User: The target is a restriction endonuclease from Staphylococcus, or possibly one domain of it, and the binder is an antibody Fv, numbered sequentially along each chain.
Target sequence: MKNENKKIVVQAKRSSSKIGIKAVQEIYTAQRFYGADEAWIVTNSFYTKSAVELGKACSIIMKDRNTLSKWIISINPDFSNNEKCPRCNHELVVRTSKNGQFLGCSNYPNCKYTRNI
Starting binder, the first template: VH: EVQLQESGPSLVKPSQTLSLTCSVTGDSVDDDQDSWIRKFPGNKLEYMGYINYDGILHYHPSLKSRISITRDTSKNQYYLQLNSVTTEDTATYYCARGIFEYWGQGTSVTVSS VL: DIVLTQSPATLSVTPGDSVSLSCRASQSVMAMFHWYQQKSHESPRLLIKYISRSHSGIPSRFSGSGSGTDFTLSINSVETEDFGMYFCQQFWSLPYTFGGGTKLEIK

In silico complex, binder last:
């Protein structure tokens, strides 16, 4: 039985505007340079139509604001709820830091509210 | 459906500035990458430059001293200026979106005295 | 700049023939490669995207293949509407570049 170790390259993009084809090309290049089995882009924003199409063609896993929130909730069901930010009434999402997990506003970075779990 | 339409003069004198407009319908000019491309007599295509959704520009190096691409999101249009034209700038000019899935009809421009 | 060299420059065929058009890149363009058709007095039309993926509405007689630096557009059983210019294009590296074109004409 062999180890099922995967190399995954991940690019995290925090932006107030959409993410374009340049980001997809960057992660595609990184995947090939490192010989990674998978390539991911993760953003608190959304992608242009051209970026989505290119990502599909390059088999890049792309997480926008909505899909990232669903993924975080699926990892920790105890935090999956429709709780709202007390500042701006957007949903709270589970986020991870090197100090552990916390709840942050889904409208980040426009709203920087956070709370300990 | 996304549609693009070029407009502007069909004749420009040498040393003048060529100014063209691309009108976009079915999508916003700040939602993707919007480019200018030209076709010379003899059927040679040349990418000229783009303006990105966030306003970042790229110009073909051979044109960078003469080209300007701008946009107006309130009119849903983007523009080409090409300064100091010569007869070698005679071409059909196209606007195109994304990585060129959508093209305008093209507008023929002749540079002649 | 990445140079794309198309061959042949002209291809004369009879309707019903099957043909292959070649495009060679001066360096790898990975999968960032498209084929276009342009008929007289028309705008370029995207045929094949990302080397081998058919664009929406393109007849199945058009197919693309290749990798890296060597690319082929194949047309099985050419129809009269297929005559015109064919261009390859790379978008791996700026400036984006086009091939010099292949004219498909009636024999």
């Amino acid at each position: 039985m062999k180890n099922e170790n995967k190399k995954i390259v991940v690019q995290a993009k925090r932006s107030s505007s959409k993410i374009g084809i340049k980001a997809v090309q960057e992660i595609y290049t990184a995947q090939r340079f490192y010989g990674a089995d998978e390539a991911w882009i993760v953003t608190n924003s959304f992608y242009t139509k051209s970026a989505v199409e290119l990502g599909k063609a390059c088999s890049i896993i792309m997480k926008d604001r909505n899909t990232l929130s669903k993924w975080i909730i699926s990892i920790n069901p105890d935090f999956s709820n429709n709780e709202k930010c007390p500042r701006c009434n957007h949903e709270l999402v589970v986020r991870t830091s090197k100090n552990g997990q916390f709840l942050g506003c889904s409208n980040y970075p426009n709203c920087k509210y956070t709370r300990n779990i | 459906e996304v549609q693009l339409q070029e407009s502007g003069p069909s004749l420009v004198k040498p040393s003048q500035t060529l100014s063209l407009t691309c009108s976009v319908t079915g999508d916003s000019v700040d939602d993707d990458q919007d480019s200018w491309i030209r076709k010379f007599p003899g059927n040679k295509l040349e990418y000229m430059g783009y303006i990105n959704y966030d306003g970042i520009l790229h110009y073909h190096p051979s044109l960078k001293s003469r080209i300007s691409i701008t946009r107006d999101t309130s009119k849903n249009q983007y523009y080409l200026q090409l300064n100091s034209v010569t007869t070698e700038d005679t071409a059909t000019y196209y606007c195109a979106r994304g990585i060129f899935e959508y093209w305008g009809q093209g507008t023929s421009v002749t540079v002649s005295s | 700049d990445i140079v794309l060299t198309q061959s042949p420059a002209t291809l004369s065929v009879t309707p019903g023939d099957s043909v292959s058009l070649s495009c060679r890149a001066s360096q790898s363009v990975m999968a960032m490669f498209h084929w276009y058709q342009q008929k007289s007095h028309e705008s370029p039309r995207l045929l094949i995207k990302y080397i081998s993926r058919s664009h929406s509405g393109i007849p199945s007689r058009f197919s693309g293949s290749g990798s890296g630096t060597d690319f082929t557009l194949s047309i099985n059983s050419v129809e009269t509407e297929d005559f015109g210019m064919y261009f390859c294009q790379q978008f791996w590296s700026l400036p984006y570049t086009f091939g010099g074109g292949t004219k498909l004409e009636i024999k």
Structures and binding changes alike are computed: a structure prediction model judges each variant's interface, and nothing here is measured. The first mutant carries light-chain F91L, in the third CDR loop. How does it fare?

Expert: It ranks worse than the template, which stays as it is. In the template, light-chain Phe91 lies against target Leu54, and its backbone hydrogen-bonds to target Gln25. The model cannot place Leu91 with confidence. Leucine is also greasy, so lost hydrophobicity alone doesn't explain the drop, and the contacts leave the cause open.

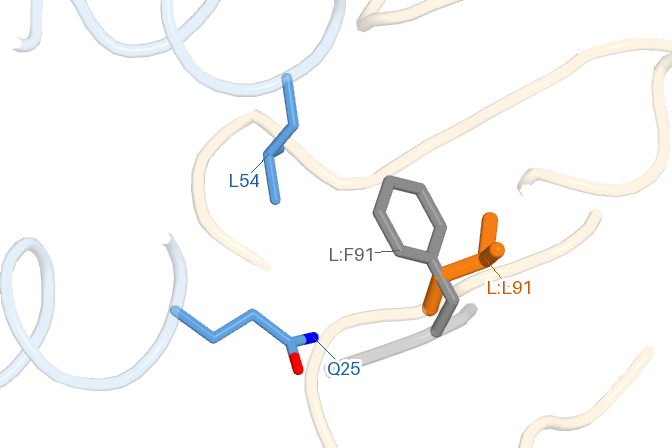
Light-chain F91L beside target Gln25 and Leu54, with the old side chain in gray, the new one in orange and the target in blue. In every panel, a dashed line is a polar contact in that particular model; the text follows the consensus of the predictions, so the two can differ.

User: Next is heavy-chain Y53Q, in the second CDR loop. What does the model say?

Expert: This replacement is predicted to be advantageous, and the mutant becomes the template. Tyr53 spreads over target Lys18, Ile19, Gly20 and Thr48, with hydrogen bonds to the backbone of Lys18 and Gly20. Gln53 touches less, keeping Lys18, its backbone hydrogen bond and Thr48. Nearby, however, heavy-chain Asp32 now meets target Thr48, Asp54 hydrogen-bonds to target Ser17, and Ile99 reaches target Ile21. A smaller polar side chain may let the neighboring loops settle closer.

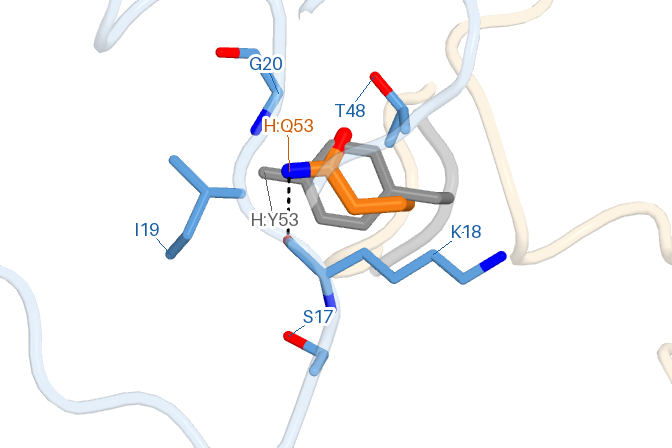
Heavy-chain Y53Q, with target Ser17, Lys18, Ile19, Gly20 and Thr48.

User: On that template, a mutant combines heavy-chain D27P and D32F, both in the first CDR loop. What happens?

Expert: Binding is predicted to weaken greatly, so the template holds. Asp27 had a salt bridge with target Lys49, while Asp32 hydrogen-bonded to the side chain and backbone of target Ser50 and rested on Thr48. Neither new residue is placed confidently. Proline and phenylalanine carry no charge to offer a lysine, which probably matters, though the pair can't be separated.

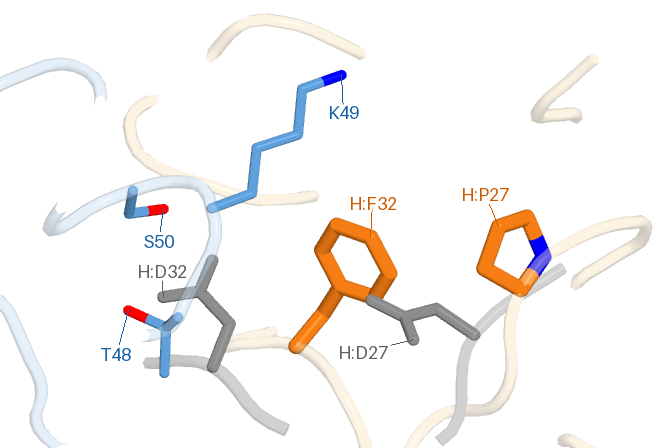
Heavy-chain D27P and D32F, with target Thr48, Lys49 and Ser50.

User: What about heavy-chain Q53D together with light-chain W92L, in the third CDR loop?

Expert: By the model, this mutant is less likely to bind, and the template is unchanged. Asp53 still touches target Lys18 and Thr48 but loses the hydrogen bond to the Lys18 backbone. Trp92 had lain across target Tyr28 and Thr29; Leu92 only grazes Gln25 and Thr29. Light-chain Met30 and Met32 pick up contacts with Thr29 and Gln25, yet heavy-chain Asp32 loses Thr48 and light-chain Arg53 loses Ala57. Leucine's smaller, non-aromatic side chain may cover the helix less well, but either replacement could be responsible.

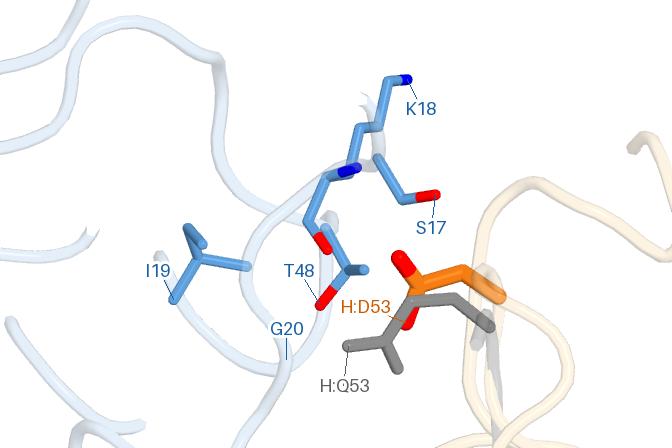
Heavy-chain Q53D, with target Ser17, Lys18, Ile19, Gly20 and Thr48.

User: Now heavy-chain D54E, in the second CDR loop, with light-chain A31L, in the first.

Expert: The pair ranks better and is carried forward as the new template. Ala31 had little contact with target Tyr28, whereas Leu31 sits firmly against Tyr28 and Cys58. Glu54 gives up Asp54's hydrogen bond to target Ser17 for light contact with Ser15 and Ser17. Heavy-chain Glu101 also no longer lies near the like-charged target Glu53. The larger greasy side chain at 31 is a plausible source of the gain, though the two changes were not tested apart.

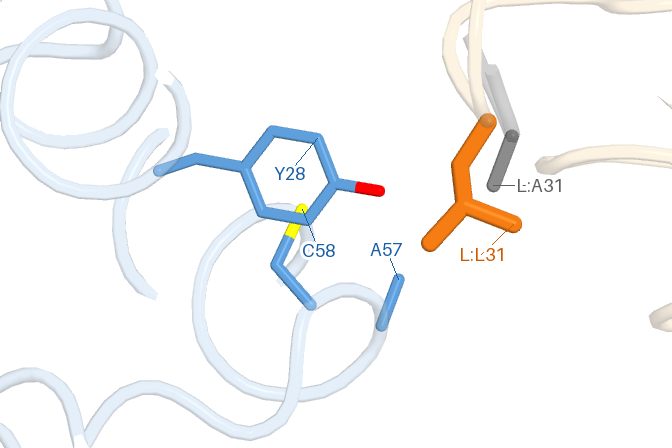
Light-chain A31L, with target Tyr28, Ala57 and Cys58.

User: Does light-chain M30S with R53Q, in the first and second CDR loops, change anything?

Expert: Hardly: the mutant is predicted to be tolerated, with binding about level, and the template stays. Met30 covers target Tyr28 and Arg32; Ser30 instead hydrogen-bonds to Tyr28. Arg53 rests on target Ala57, which Gln53 merely skims. One polar contact may make up for some lost greasy surface, even with heavy-chain Glu101 again near target Glu53.

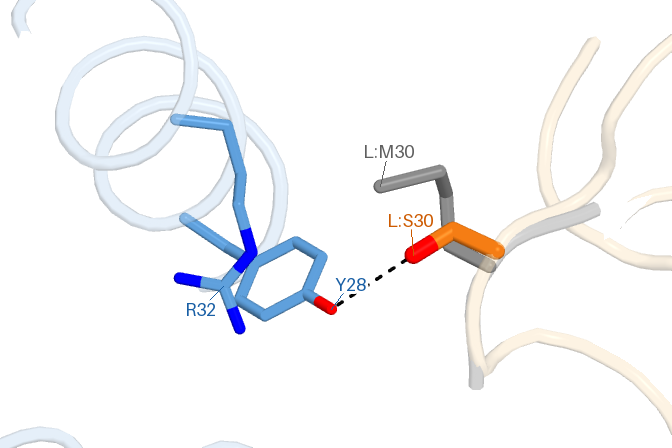
Light-chain M30S, with target Tyr28 and Arg32.

User: The following mutant has heavy-chain D31I and light-chain L31Y, each in its chain's first CDR loop. How does it rank?

Expert: Far worse, so it is set aside. Heavy-chain Asp31 forms a salt bridge with target Lys18; Ile31 makes only slight contact with Lys18 and Thr48. Light-chain Tyr31 loses most of Leu31's packing against target Tyr28 and Cys58, keeping faint touches on Tyr28 and Ala57. Isoleucine cannot answer the lysine's charge, a likely part of the loss, but the two effects are mixed.

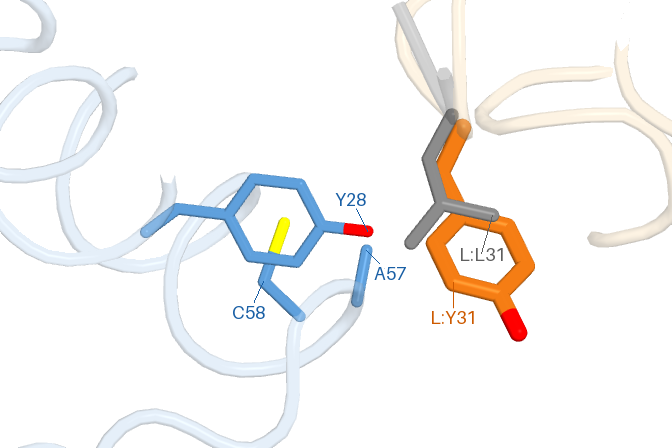
Light-chain L31Y, with target Tyr28, Ala57 and Cys58.

User: And heavy-chain E54T plus I99L, the latter in the third CDR loop?

Expert: No real change is predicted, and the template is kept. Thr54 brushes target Ser17 and Lys18, much as Glu54 brushed Ser15 and Ser17. Leu99 keeps Ile99's contact with target Ile21 and adds Leu54, while light-chain Phe91 lets go of Leu54. Isoleucine and leucine are similar in size and greasiness, which fits the even result.

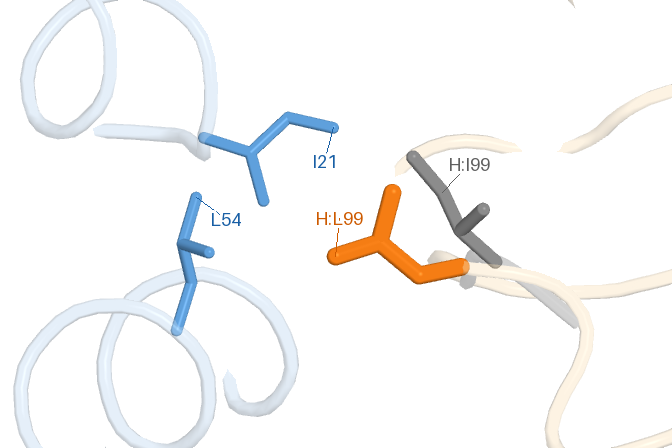
Heavy-chain I99L, with target Ile21 and Leu54.

User: Take heavy-chain D31G with Q53M, in the first and second CDR loops.

Expert: The model expects weaker binding, and the template remains. Gly31 loses the salt bridge to target Lys18, and Met53 keeps its contacts with Lys18 and Thr48 but not the backbone hydrogen bond. The damage spreads: heavy-chain Asp27 loses target Lys49, and Asp32 loses its backbone hydrogen bond and packing at Ser50. A new hydrogen bond from Glu54 to target Ser15 doesn't offset this. Losing charge beside a lysine is the simplest reading, with the share of each replacement unknown.

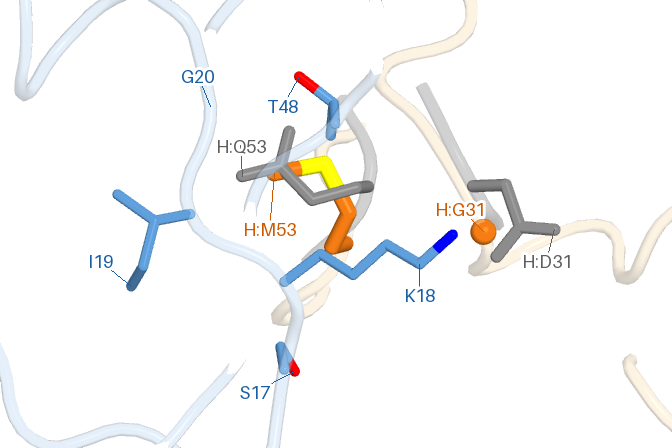
Heavy-chain D31G and Q53M, with target Ser17, Lys18, Ile19, Gly20 and Thr48.

User: Light-chain K49R is a single framework replacement. Its effect?

Expert: It ranks level with the template, which therefore stays. Lys49 and Arg49 both form a salt bridge with target Glu53. The positive charge is kept, and that is probably what counts here.

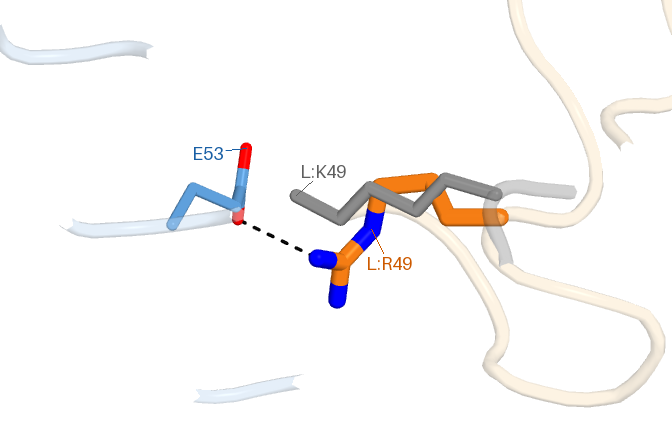
Light-chain K49R, with target Glu53.

User: What of light-chain M32F with F91T, in the first and third CDR loops?

Expert: This mutant is more likely to bind, by the model, and it takes over as the template. Met32 touches target Tyr28 and Leu54; Phe32 covers both and adds Gln25. Thr91 gives up Phe91's packing on Leu54 and its backbone hydrogen bond to Gln25, but the backbone of light-chain Trp92 now makes a bond to Gln25, and Arg53 reaches Lys56. An aromatic ring at 32 may take over the greasy role that 91 gives up, so the two are best read as a pair.

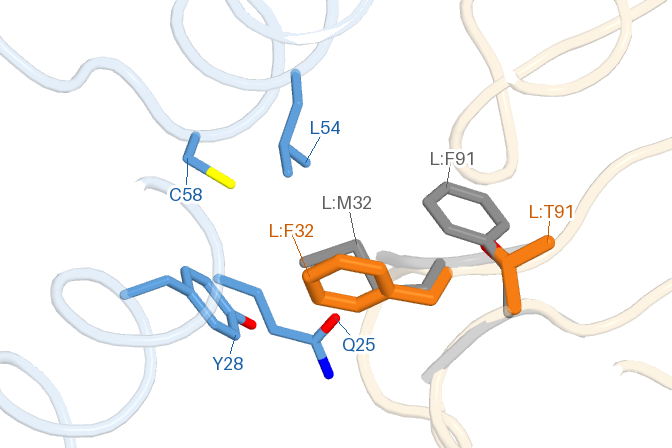
Light-chain M32F and F91T, with target Gln25, Tyr28, Leu54 and Cys58.

User: From there, heavy-chain D32S and light-chain Y50T, in the first and second CDR loops respectively?

Expert: Predicted to be badly damaging; the template stands. Ser32 barely meets target Thr48 and Ser50, losing Asp32's hydrogen bonds. Thr50 keeps target Ala57 but drops Leu54. The whole modelled pose shifts, and contacts by heavy-chain Gln53 with Lys18, and light-chain Arg53 with Lys56, disappear. Both new side chains are smaller and may reach less, though the shift blurs any finer explanation.

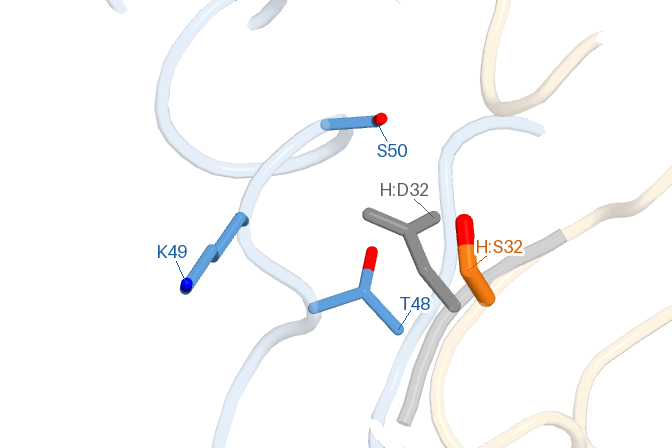
Heavy-chain D32S, with target Thr48, Lys49 and Ser50.

User: How about light-chain I51A with T91F, in the second and third CDR loops?

Expert: It ranks worse, leaving the template in place. Residue 51 has no steady target contact before or after. Phe91 regains target Leu54, and Phe32 adds Cys58, but Leu31 loses Tyr28 and Cys58, and Arg53 loses Lys56. Two bulky rings at 32 and 91 may crowd each other, although I51A could also contribute.

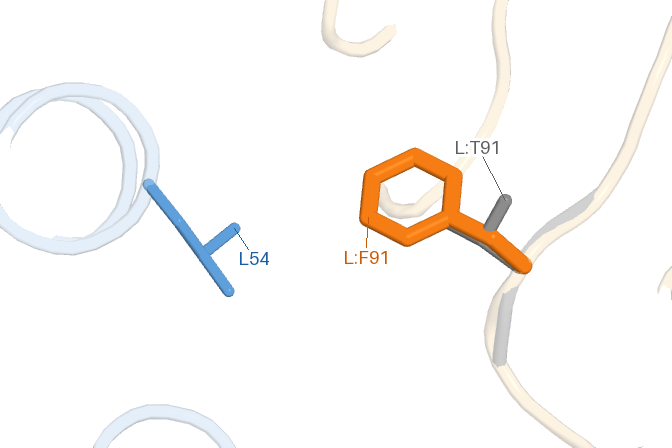
Light-chain T91F, with target Leu54.

User: Then light-chain F32R with R53E, in the first and second CDR loops?

Expert: Binding is predicted to suffer severely, and the template is retained. Phe32 had covered target Gln25, Tyr28 and Leu54, and Arg53 had touched Lys56 and Ala57; the model is unsure where either new side chain goes. A charged arginine probably suits the greasy surface around Leu54 poorly. The contacts don't show what R53E does alone.

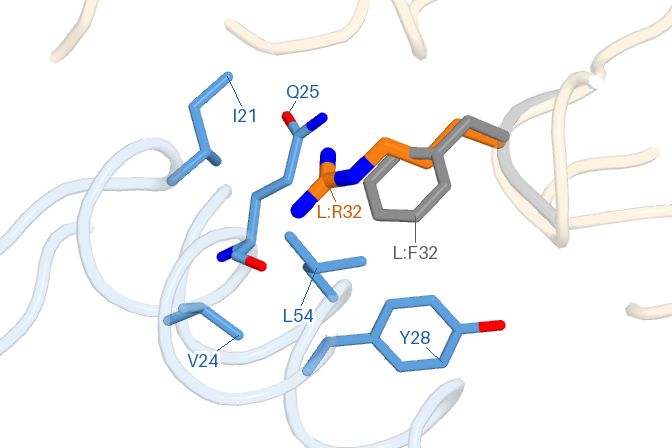
Light-chain F32R laid onto the earlier design's pose, with target Ile21, Val24, Gln25, Tyr28 and Leu54.

User: Heavy-chain D27N and E54W come together in another mutant, in the first and second CDR loops. Its prediction?

Expert: Much worse than the template, which is unchanged. Asp27 holds target Lys49 by a salt bridge, and Glu54 rests on target Ser17. Neither replacement gets a confident position. Asparagine has no charge to pair with the lysine, and tryptophan is far bulkier than glutamate; either could hurt.

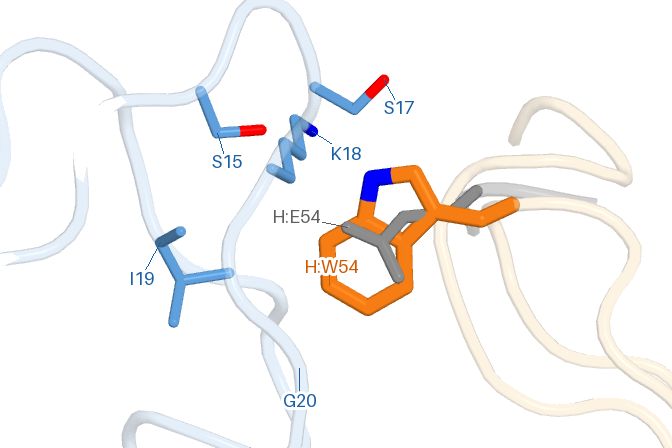
Heavy-chain E54W, with target Ser15, Ser17, Lys18, Ile19 and Gly20.

User: And heavy-chain E54S with light-chain Y50M, both in second CDR loops?

Expert: The mutant is predicted to weaken binding, so the template carries on. Ser54 hydrogen-bonds to target Ser17, and Met50 keeps Tyr50's contacts with Leu54 and Ala57. Heavy-chain Gln33 even gains Ile21. Against that, light-chain Leu31 loses Cys58 and Arg53 loses Lys56. The direct contacts look nearly intact, so they don't fully explain the result.

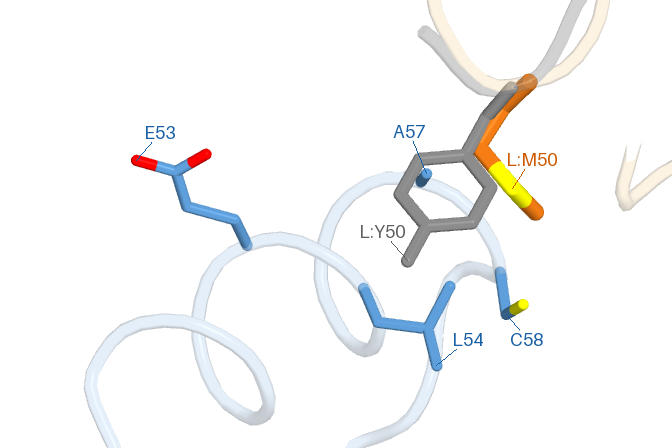
Light-chain Y50M, with target Glu53, Leu54, Ala57 and Cys58.

User: Consider heavy-chain D32F with light-chain Y50P, in the first and second CDR loops.

Expert: It falls far below the template, which again stays. Asp32's hydrogen bonds to target Ser50 and Tyr50's packing on Leu54 and Ala57 have no confident counterpart in the mutant. Phenylalanine's side chain cannot form those hydrogen bonds, a likely reason, but Y50P may matter as much.

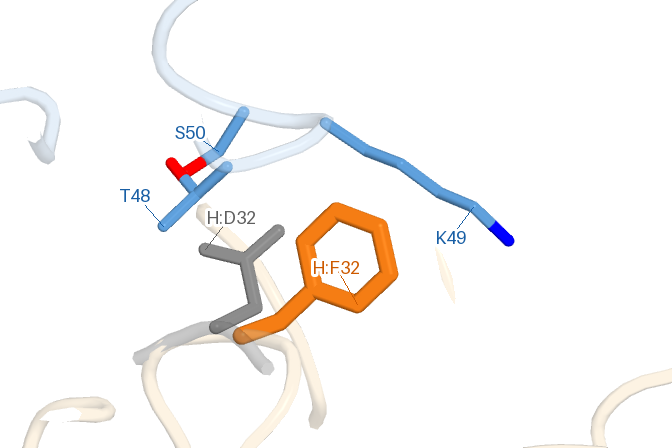
Heavy-chain D32F laid onto the earlier design's pose, with target Thr48, Lys49 and Ser50.

User: Which design is best overall?

Expert: The one that brought in light-chain M32F and F91T. It also carries heavy-chain Y53Q and D54E and light-chain A31L, and ranks far better than the start, with moderate confidence in its modelled interface.
Best design: VH: EVQLQESGPSLVKPSQTLSLTCSVTGDSVDDDQDSWIRKFPGNKLEYMGYINQEGILHYHPSLKSRISITRDTSKNQYYLQLNSVTTEDTATYYCARGIFEYWGQGTSVTVSS VL: DIVLTQSPATLSVTPGDSVSLSCRASQSVMLFFHWYQQKSHESPRLLIKYISRSHSGIPSRFSGSGSGTDFTLSINSVETEDFGMYFCQQTWSLPYTFGGGTKLEIK

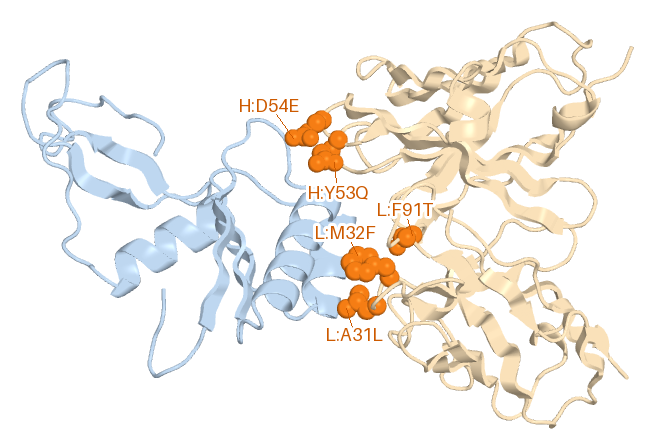
The whole complex, target pale blue and binder pale orange, with side chains that differ from the start as orange spheres.

User: So what does this target want from a binder?

Expert: The predictions favor acids on the heavy chain's first loop: Asp27 facing target Lys49, Asp31 facing Lys18, and Asp32 hydrogen-bonding at Ser50. Every mutant that changes one of them ranks worse, though always alongside another replacement. At heavy-chain 53, polar, uncharged glutamine is favored over tyrosine; aspartate and methionine appear only in weaker pairs. Position 54 is less clear: threonine is tolerated in a pair, while serine and tryptophan come in losing ones. At 99, a greasy isoleucine or leucine suits target Ile21.

On the light chain, the greasy surface around target Tyr28, Leu54 and Cys58 appears to want leucine at 31 and phenylalanine at 32, the latter with a small threonine at 91. Tyr50 is best kept, since all three pairs that replace it rank worse, and Trp92 looks useful on the same limited evidence. A positive charge at 49 suits target Glu53. Positions 30 and 53 tolerate the polar serine and glutamine together.

What to avoid, on these predictions, is stripping the acids that face the lysines, putting a charge at light-chain 32, or restoring a large ring at 91 beside Phe32. Most of these lessons rest on paired replacements, so single ones would be needed to settle which residue matters most.